Binder design against the Rap1a immunity protein domain-containing protein

Target sequence: MKKLLAALLFAASAASAQVTGNTLLDNIESNEYMLKSHALGYITGIFQFTRGTAHCSPDGVTFGQARDVVHNYLKIEPKYRHLDGYVIVVVVFGATWPCKGQI

Starting minibinder: SEAIRRALLSNPEVMESFADVLEMYHDLTGAFSPGEVRLIRESRRDPELRRELVDYFLRSPLGGRLAEIVVSISEAQ

Backbone model:
């Protein structure tokens, strides 16, 4: 009984820890302020953390612009929405603003 | 690196994610040749081609960076 309940709690925790492209898209488009703010914080955190390494956006790019680039891609291309949200965001930024010496 | 290569070849889910990331990058940028795209797609169905895919793409800085992103996420979960 206790071990069965503990296993169910661990499984639920593991499932809820992953942000996918589907989850991220839903949060960007949500009418709930908290979900929208979470999505913006998620995207802008990755944008700032990976600047100069995974992407080389110009100084004038705003956080709203970074969110809009991710949002447009997720809306237009459903093929990869099942992937981890971090992977999608980093790949989109690197493709949009490649660093010198990439391809 | 040898650690990234081992992680990709030992975990089919990580390998599938790498193939997905390579195709996603190509869809966004047009970066890969038709032969490279064919290798990516055929490796999904042919385990012998998966080693060739990994060894081919890890030679390039781009392939290495994409592999590192995928492997780092799999290890964080």
């Amino acid at each position: 009984m206790k071990k069965l309940l503990a296993a169910l709690l661990f499984a639920a925790s593991a499932a809820s820890a992953q942000v996918t492209g589907n989850t991220l898209l839903d949060n960007i488009e949500s009418n709930e302020y908290m979900l929208k703010s979470h999505a913006l914080g998620y995207i802008t955190g990755i944008f700032q953390f990976t600047r100069g390494t995974a992407h080389c956006s110009p100084d004038g790019v705003t956080f709203g612009q970074a969110r809009d680039v991710v949002h447009n891609y997720l809306k237009i291309e459903p093929k990869y929405r099942h992937l981890d949200g971090y992977v999608i965001v980093v790949v989109v930024f690197g493709a949009t603003w490649p660093c010198k010496g990439q391809i | 690196s040898e650690a990234i290569r081992r992680a990709l070849l030992s975990n089919p889910e990580v390998m599938e994610s790498f193939a997905d990331v390579l195709e996603m990058y190509h869809d966004l940028t047009g970066a890969f040749s038709p032969g490279e795209v064919r290798l990516i797609r055929e490796s999904r169905r042919d385990p012998e081609l998966r080693r060739e895919l990994v060894d081919y793409f890890l030679r390039s800085p781009l392939g290495g960076r994409l592999a590192e992103i995928v492997v780092s996420i799999s290890e964080a979960q």

All structures and binding outcomes here are computer predictions, and none has been measured.

Variant 1. Ser17Glu and Ala19Ile change positions in binder helix 2 that have no steady contact with the target. The modelled interaction gets stronger, and both edits are carried forward. Neither new side chain makes a steady contact either, so the contacts do not explain the gain.

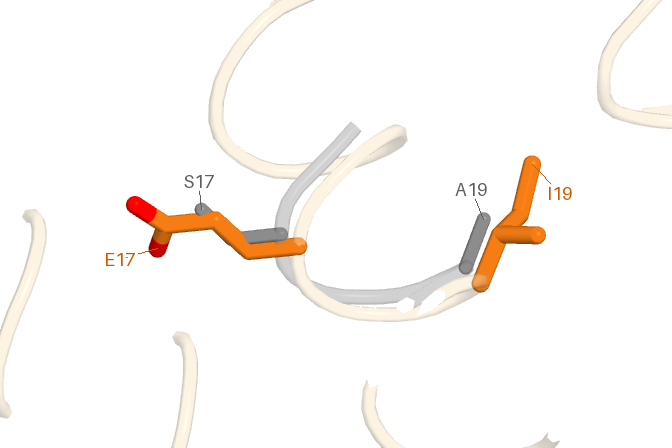
Ser17Glu and Ala19Ile, with old side chains gray and new ones orange; target residues, blue in these close-ups, are too distant to be drawn here. These views use one predicted model apiece and draw its polar contacts as dashes; the text counts only contacts that most of the models share.

Variant 2. Tyr25Val replaces a helix 2 ring resting on target Ala95, and Arg65Thr replaces a helix 5 arginine that hydrogen-bonds to the backbone of target Thr53 and lies against Gln102. The pair weakens the modelled interaction and is dropped. Val25 meets target Val91, Thr65 meets target Leu5, and binder Ile69 leaves target Val87. The shorter side chains may cover less of the site, though neither edit can be blamed alone.

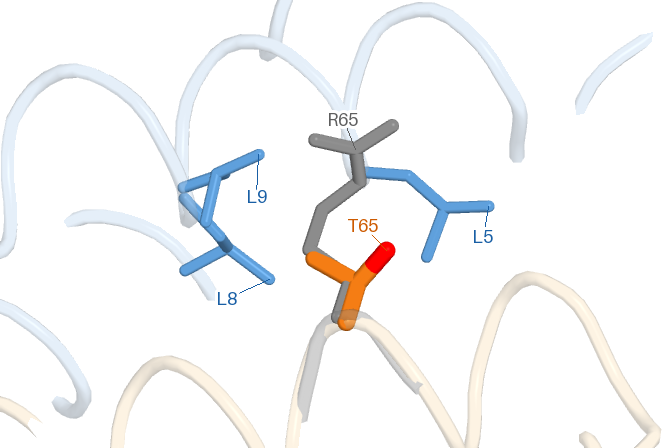
Arg65Thr near target Leu5, Leu8 and Leu9, with the old binder laid onto the new pose.

Variant 3. Leu28Phe alters a helix 2 residue nestled against target Tyr73, Val92 and Ala95. The modelled interaction gets much weaker, so Leu28 stays. Phenylalanine touches the same residues, and binder Asp27 even gains a salt bridge to target Lys79. The contacts do not account for the loss, but a rigid ring may fit this hydrophobic spot poorly.

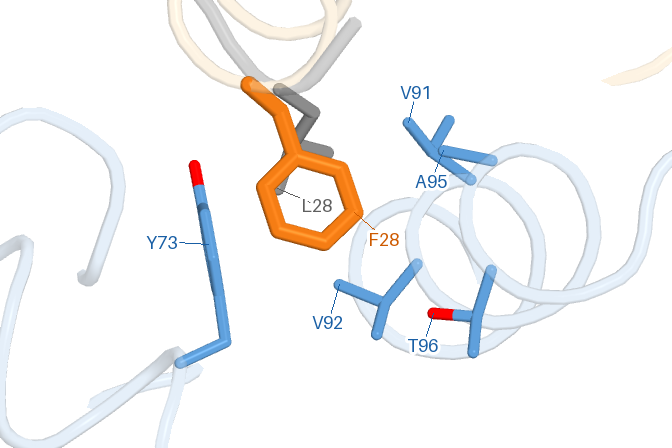
Leu28Phe among target Tyr73, Val91, Val92, Ala95 and Thr96.

Variant 4. Asp27Leu replaces a helix 2 carboxylate that hydrogen-bonds to target Tyr80. The result is a weaker modelled interaction, and Asp27 is kept. Leucine packs against Tyr80 but cannot supply that bond, which binder Glu23 now makes. This spot, near target Lys79, probably suits a small acidic group better than a hydrocarbon.

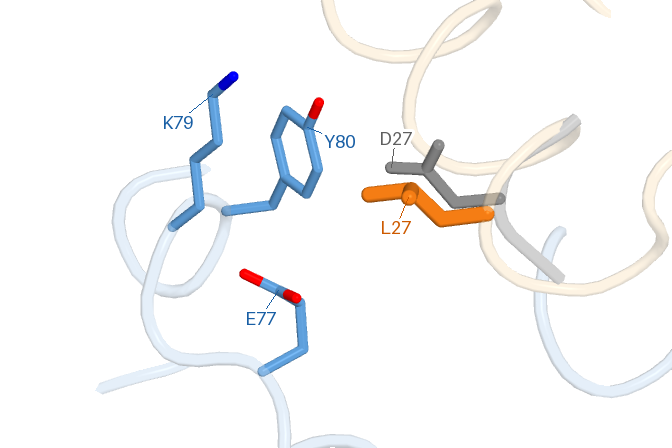
Asp27Leu beside target Glu77, Lys79 and Tyr80.

Variant 5. Leu28Met returns to the leucine lying against target Tyr73, Val92 and Ala95. The modelled interaction is essentially unchanged, and the best design so far keeps its leucine. Methionine reaches the same partners. Its flexible, similarly sized chain presumably adapts to the space in a way that phenylalanine cannot.

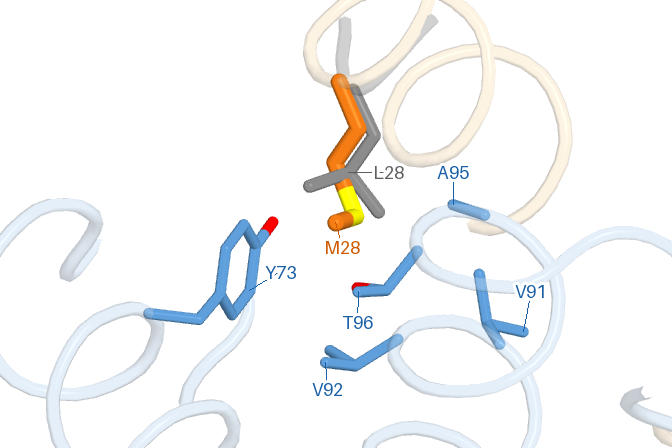
Leu28Met among target Tyr73, Val91, Val92, Ala95 and Thr96.

Variant 6. Ile73Ala shortens a helix 5 side chain that presses on target Asp84 and Tyr86. This strengthens the modelled interaction and joins the best design so far. Alanine only grazes Asp84, Tyr86 and Val87, while binder Gln77 regains the hydrogen bond to target Asp84 that it had at the start. Removing hydrophobic bulk beside a charged residue may let the helix settle more comfortably.

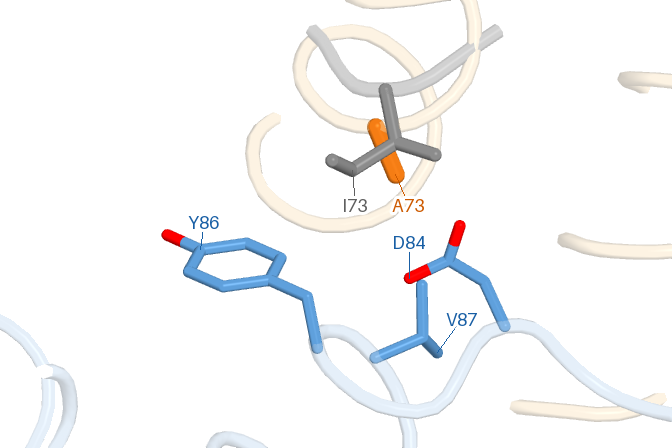
Ile73Ala facing target Asp84, Tyr86 and Val87.

Variant 7. Met24Leu changes a helix 2 residue that sits among target Tyr73, Tyr80, Ile88 and Val91 and makes a backbone hydrogen bond with Tyr80. It comes with Leu62Val, at a helix 5 position that brushes target Gln102. The modelled interaction gets weaker, and neither edit is kept. Leu24 loses Ile88 and the hydrogen bond, and binder Asp27 ends up near the like charge of target Glu77. Val62 still brushes Gln102, so leucine's shorter reach at position 24 is the likelier cause.

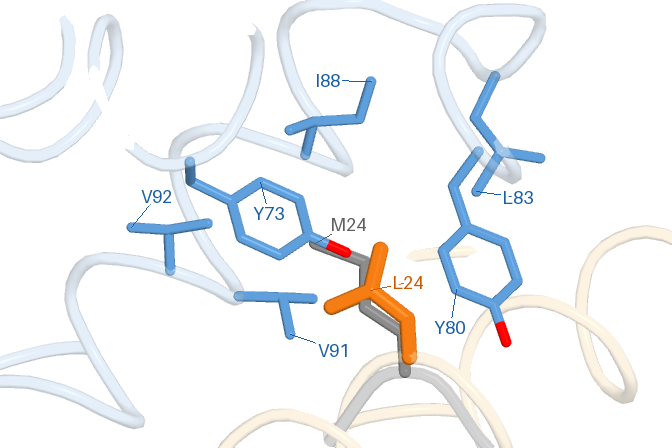
Met24Leu among target Tyr73, Tyr80, Leu83, Ile88, Val91 and Val92.

Variant 8. Met24Arg, Tyr25Phe, Leu28Ala and Thr29Arg rework helix 2. The old Met24 lies among target Tyr73, Tyr80, Ile88 and Val91, Leu28 meets target Tyr73 and Val92, and binder Tyr25, Leu28 and Thr29 all touch target Ala95. A much weaker modelled interaction follows, and the set is discarded. The binder has no reliable placement, so new contacts cannot be read. Adding charges to a hydrophobic face while shrinking Leu28 plausibly undoes its packing.

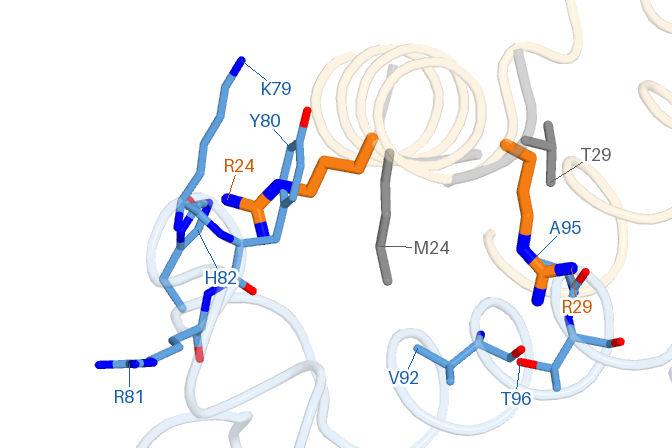
Met24Arg and Thr29Arg, with the variant laid onto the earlier design's pose, near target Lys79, Tyr80, His82, Val92 and Ala95.

Variant 9. Tyr25Ala removes the ring on target Ala95, and Asp27Tyr replaces the hydrogen-bond partner of target Tyr80. Together they greatly weaken the modelled interaction and are not retained. Ala25 hardly reaches target Val91, while Tyr27 lies against target Tyr73 and Glu77. As in variant 4, binder Glu23 takes over the bond to Tyr80. Lost packing at position 25 may compound the loss of the aspartate.

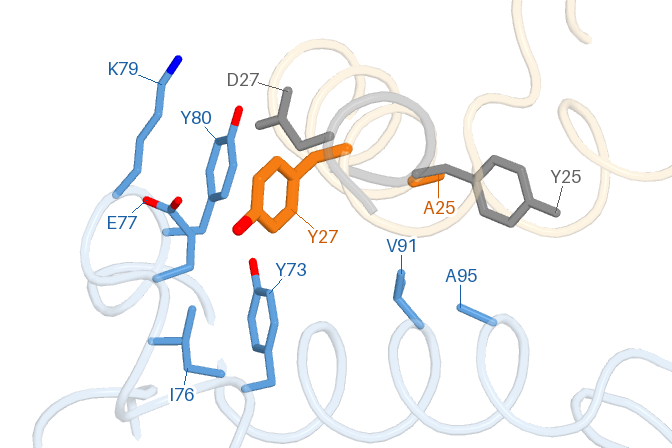
Asp27Tyr and Tyr25Ala near target Tyr73, Glu77, Tyr80, Val91 and Ala95.

Variant 10. Met24Trp enlarges the residue among target Tyr73, Tyr80, Ile88 and Val91. In helix 5, Arg65Gln changes a light contact with target Thr53 and Gln102, Ile69Ser changes packing on target Val87 and Val90, and Ala76Tyr changes a position with no steady partner. The modelled interaction gets far weaker, and none is adopted. Trp24 keeps the methionine's neighbors and hydrogen-bonds to Tyr73, Ser69 meets target Tyr86 and Val87, and Gln65 and Tyr76 touch only lightly. The binder shifts, however, pulling its Asp20 off target Tyr80 and Leu83 and its Tyr25 off target Ala95. Tryptophan's bulk may drive this, but its effect is not isolated.

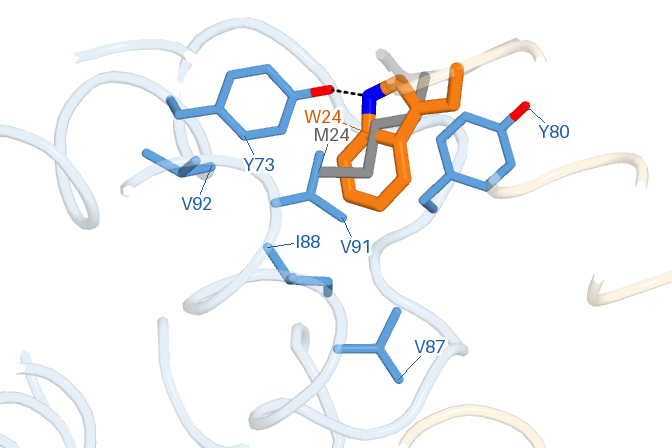
Met24Trp among target Tyr73, Tyr80, Val87, Ile88, Val91 and Val92.

Variant 11. Val21Ala, Leu62Val, Arg65Thr and Ile69Ala all shrink side chains. Beforehand, Val21 in helix 2 grazes target Val87 and Val91, Leu62 grazes target Gln102, Arg65 grazes target Thr53 and Gln102, and Ile69 rests on target Val87 and Val90. The modelled interaction gets stronger, making this the best design so far. Ala21 remains a light contact, while Val62 packs on target Gln102, Thr65 on Ala54, and Ala69 on Tyr86 and Val90. Binder Tyr25 and Leu66 now reach target Val91, and binder Glu17 hydrogen-bonds to the backbone of target Asp84. Smaller residues seem to let both helices seat closer. The credit is shared, and the presence of Arg65Thr and Leu62Val here suggests that their partner edits mattered in variants 2 and 7.

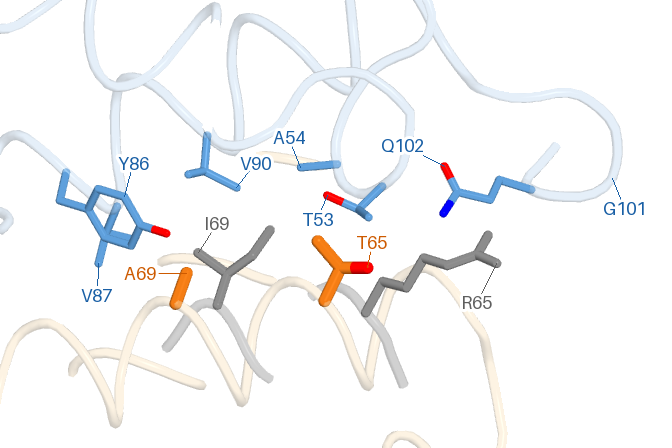
Ile69Ala and Arg65Thr near target Thr53, Ala54, Tyr86, Val87, Val90 and Gln102.

Variant 12. Met24Lys puts an amine among target Tyr73, Tyr80, Ile88 and Val91, and Ala69Leu enlarges the residue on target Tyr86 and Val90. The modelled interaction weakens sharply, and both edits are dropped. No dependable pose emerges. As with arginine in variant 8, burying a charge at position 24 is a likely cost, and Leu69 may add crowding.

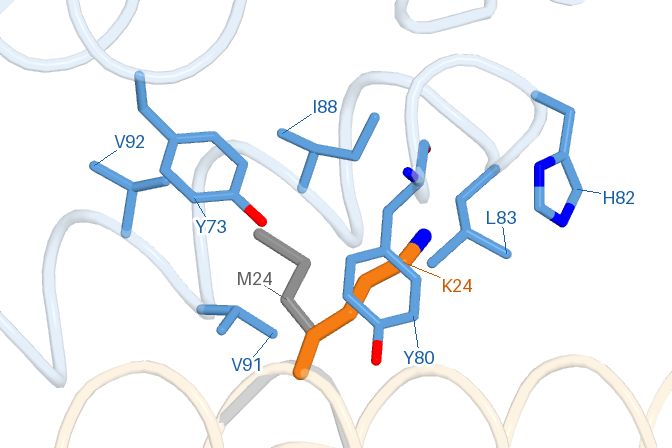
Met24Lys, with the variant laid onto the earlier design's pose, near target Tyr73, Tyr80, Leu83, Ile88 and Val91.

Variant 13. The edits are Glu17Tyr, Tyr25Lys, Thr29Arg and Thr65Ile. The old Glu17 touches target Leu83 and the Asp84 backbone, Tyr25 covers target Val91 and Ala95, Thr29 meets Ala95, and Thr65 meets target Ala54. The modelled interaction comes out much weaker, so nothing carries forward. Tyr17 adds target Val87 and Ile65 adds Thr53, while Lys25 and Arg29 hydrogen-bond to the backbone of target Ile103 and Ala95, respectively. Meanwhile, binder Asp20 leaves target Tyr80 and Leu83, and binder Pro61 leaves target Gln102. The new polar contacts apparently cannot make up for disturbed packing.

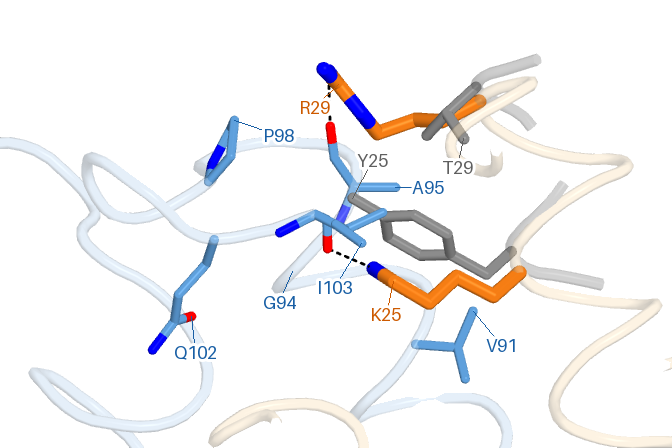
Tyr25Lys and Thr29Arg near target Val91, Ala95, Pro98 and Ile103.

Variant 14. Asp20Leu changes a helix 2 residue against target Tyr80 and Leu83, and Leu66Tyr changes a helix 5 residue on target Val91. The modelled interaction holds about level, and the best design so far stands. Leu20 keeps only Leu83, and Tyr66 adds target Val90 as binder Ala69 loses it. Both positions may be tolerant, or the effects may cancel.

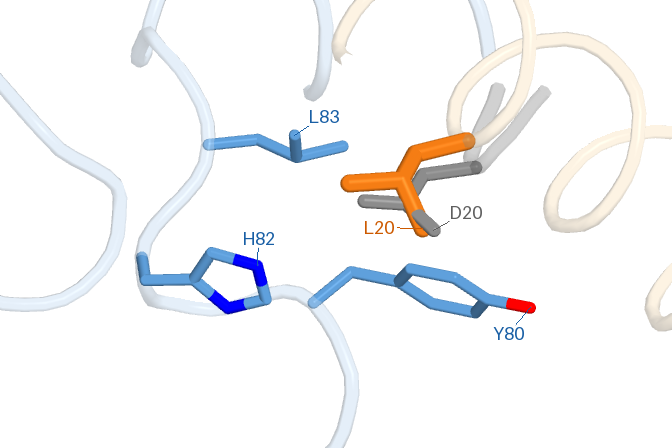
Asp20Leu beside target Tyr80, His82 and Leu83.

Variant 15. Ala21Gly removes a methyl group that skims target Val87 and Val91, and Leu28Trp enlarges the residue against target Tyr73, Val92 and Ala95. This leaves the modelled interaction far weaker, and both are rejected. Gly21 remains a faint contact, Trp28 keeps only Tyr73, and binder Leu66 loses target Val91. A poorly fitting ring would agree with variant 3, though glycine may also loosen the helix.

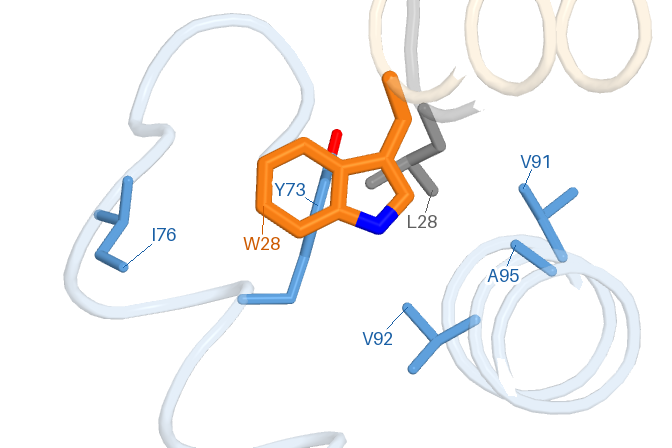
Leu28Trp near target Tyr73, Ile76, Val91, Val92 and Ala95.

Variant 16. Tyr25Phe removes the hydroxyl from the ring on target Val91 and Ala95, and Val70Ile lengthens a helix 5 residue on target Val87. The modelled interaction gets much weaker, and neither is kept. Phe25 holds its partners and adds target Gly94, while Ile70 still meets Val87. The contacts offer no explanation, and either modest edit could be responsible.

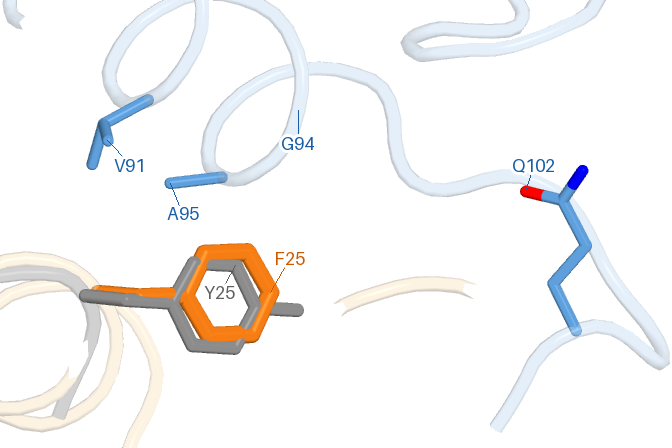
Tyr25Phe near target Val91, Gly94, Ala95 and Gln102.

Variant 17. Glu17Ser, Met24Ile, Tyr25Leu and Ser72Glu come together. Beforehand, Glu17 meets target Leu83 and Asp84, Met24 meets target Tyr73, Tyr80, Ile88 and Val91, Tyr25 covers target Val91 and Ala95, and Ser72 in helix 5 skims target Tyr86. The modelled interaction is greatly weakened, and the edits are set aside. Ile24 trades Tyr73 for Leu83, Leu25 loses Ala95, Ser17 hydrogen-bonds to Tyr86, and Glu72 meets target Phe49. Binder Asp27 loses its bond to target Tyr80 and approaches the like charge of target Glu77. Helix 2 probably sits less well, though no single edit can be singled out.

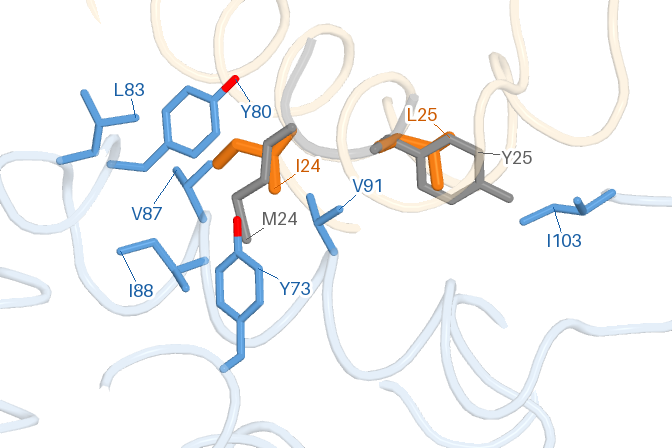
Met24Ile and Tyr25Leu near target Tyr73, Tyr80, Leu83, Ile88 and Val91.

The best design overall is variant 11, whose modelled interaction is much stronger than that of the starting design. It carries Ser17Glu, Ala19Ile, Val21Ala, Leu62Val, Arg65Thr, Ile69Ala and Ile73Ala.

Final sequence: SEAIRRALLSNPEVMEEFIDALEMYHDLTGAFSPGEVRLIRESRRDPELRRELVDYFLRSPVGGTLAEAVVSASEAQ

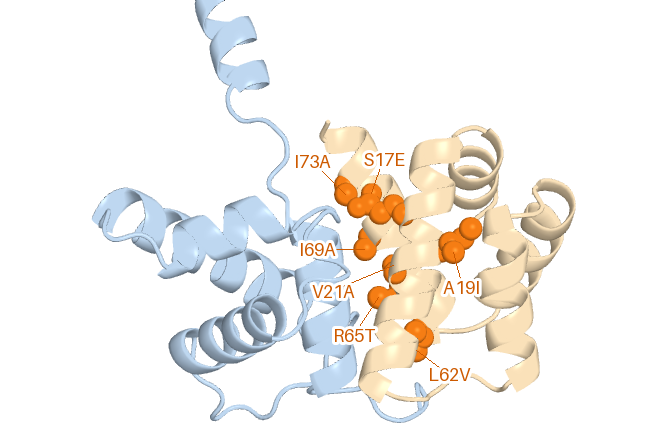
The whole final complex, with the target pale blue, the binder pale orange and side chains that differ from the start shown as orange spheres.

The predictions favor a binder whose helix 2 covers the target's hydrophobic patch. Binder Met24 reaches target Tyr73, Tyr80, Ile88 and Val91, and binder Tyr25 covers target Val91 and Ala95. Every variant replacing either has weaker predicted binding, although each also carries other edits. Position 28 needs a flexible aliphatic side chain, leucine or methionine, against target Tyr73, Val92 and Ala95. At the polar edge, binder Asp27 pairs with target Lys79 and Tyr80, while binder Glu17 and Gln77 hydrogen-bond to target Asp84.

Along helix 5, the predictions favor compact residues: alanine at 73 facing target Asp84 and, as a group, Val62, Thr65 and Ala69 with Ala21 on helix 2. Binder Leu66 and Val70 complete the packing on target Val91 and Val87. The changes to avoid are aromatic rings at 28, a hydrophobic replacement for Asp27 and, on evidence from combined edits, positive charges at 24, 25 or 29 and extra bulk at 24.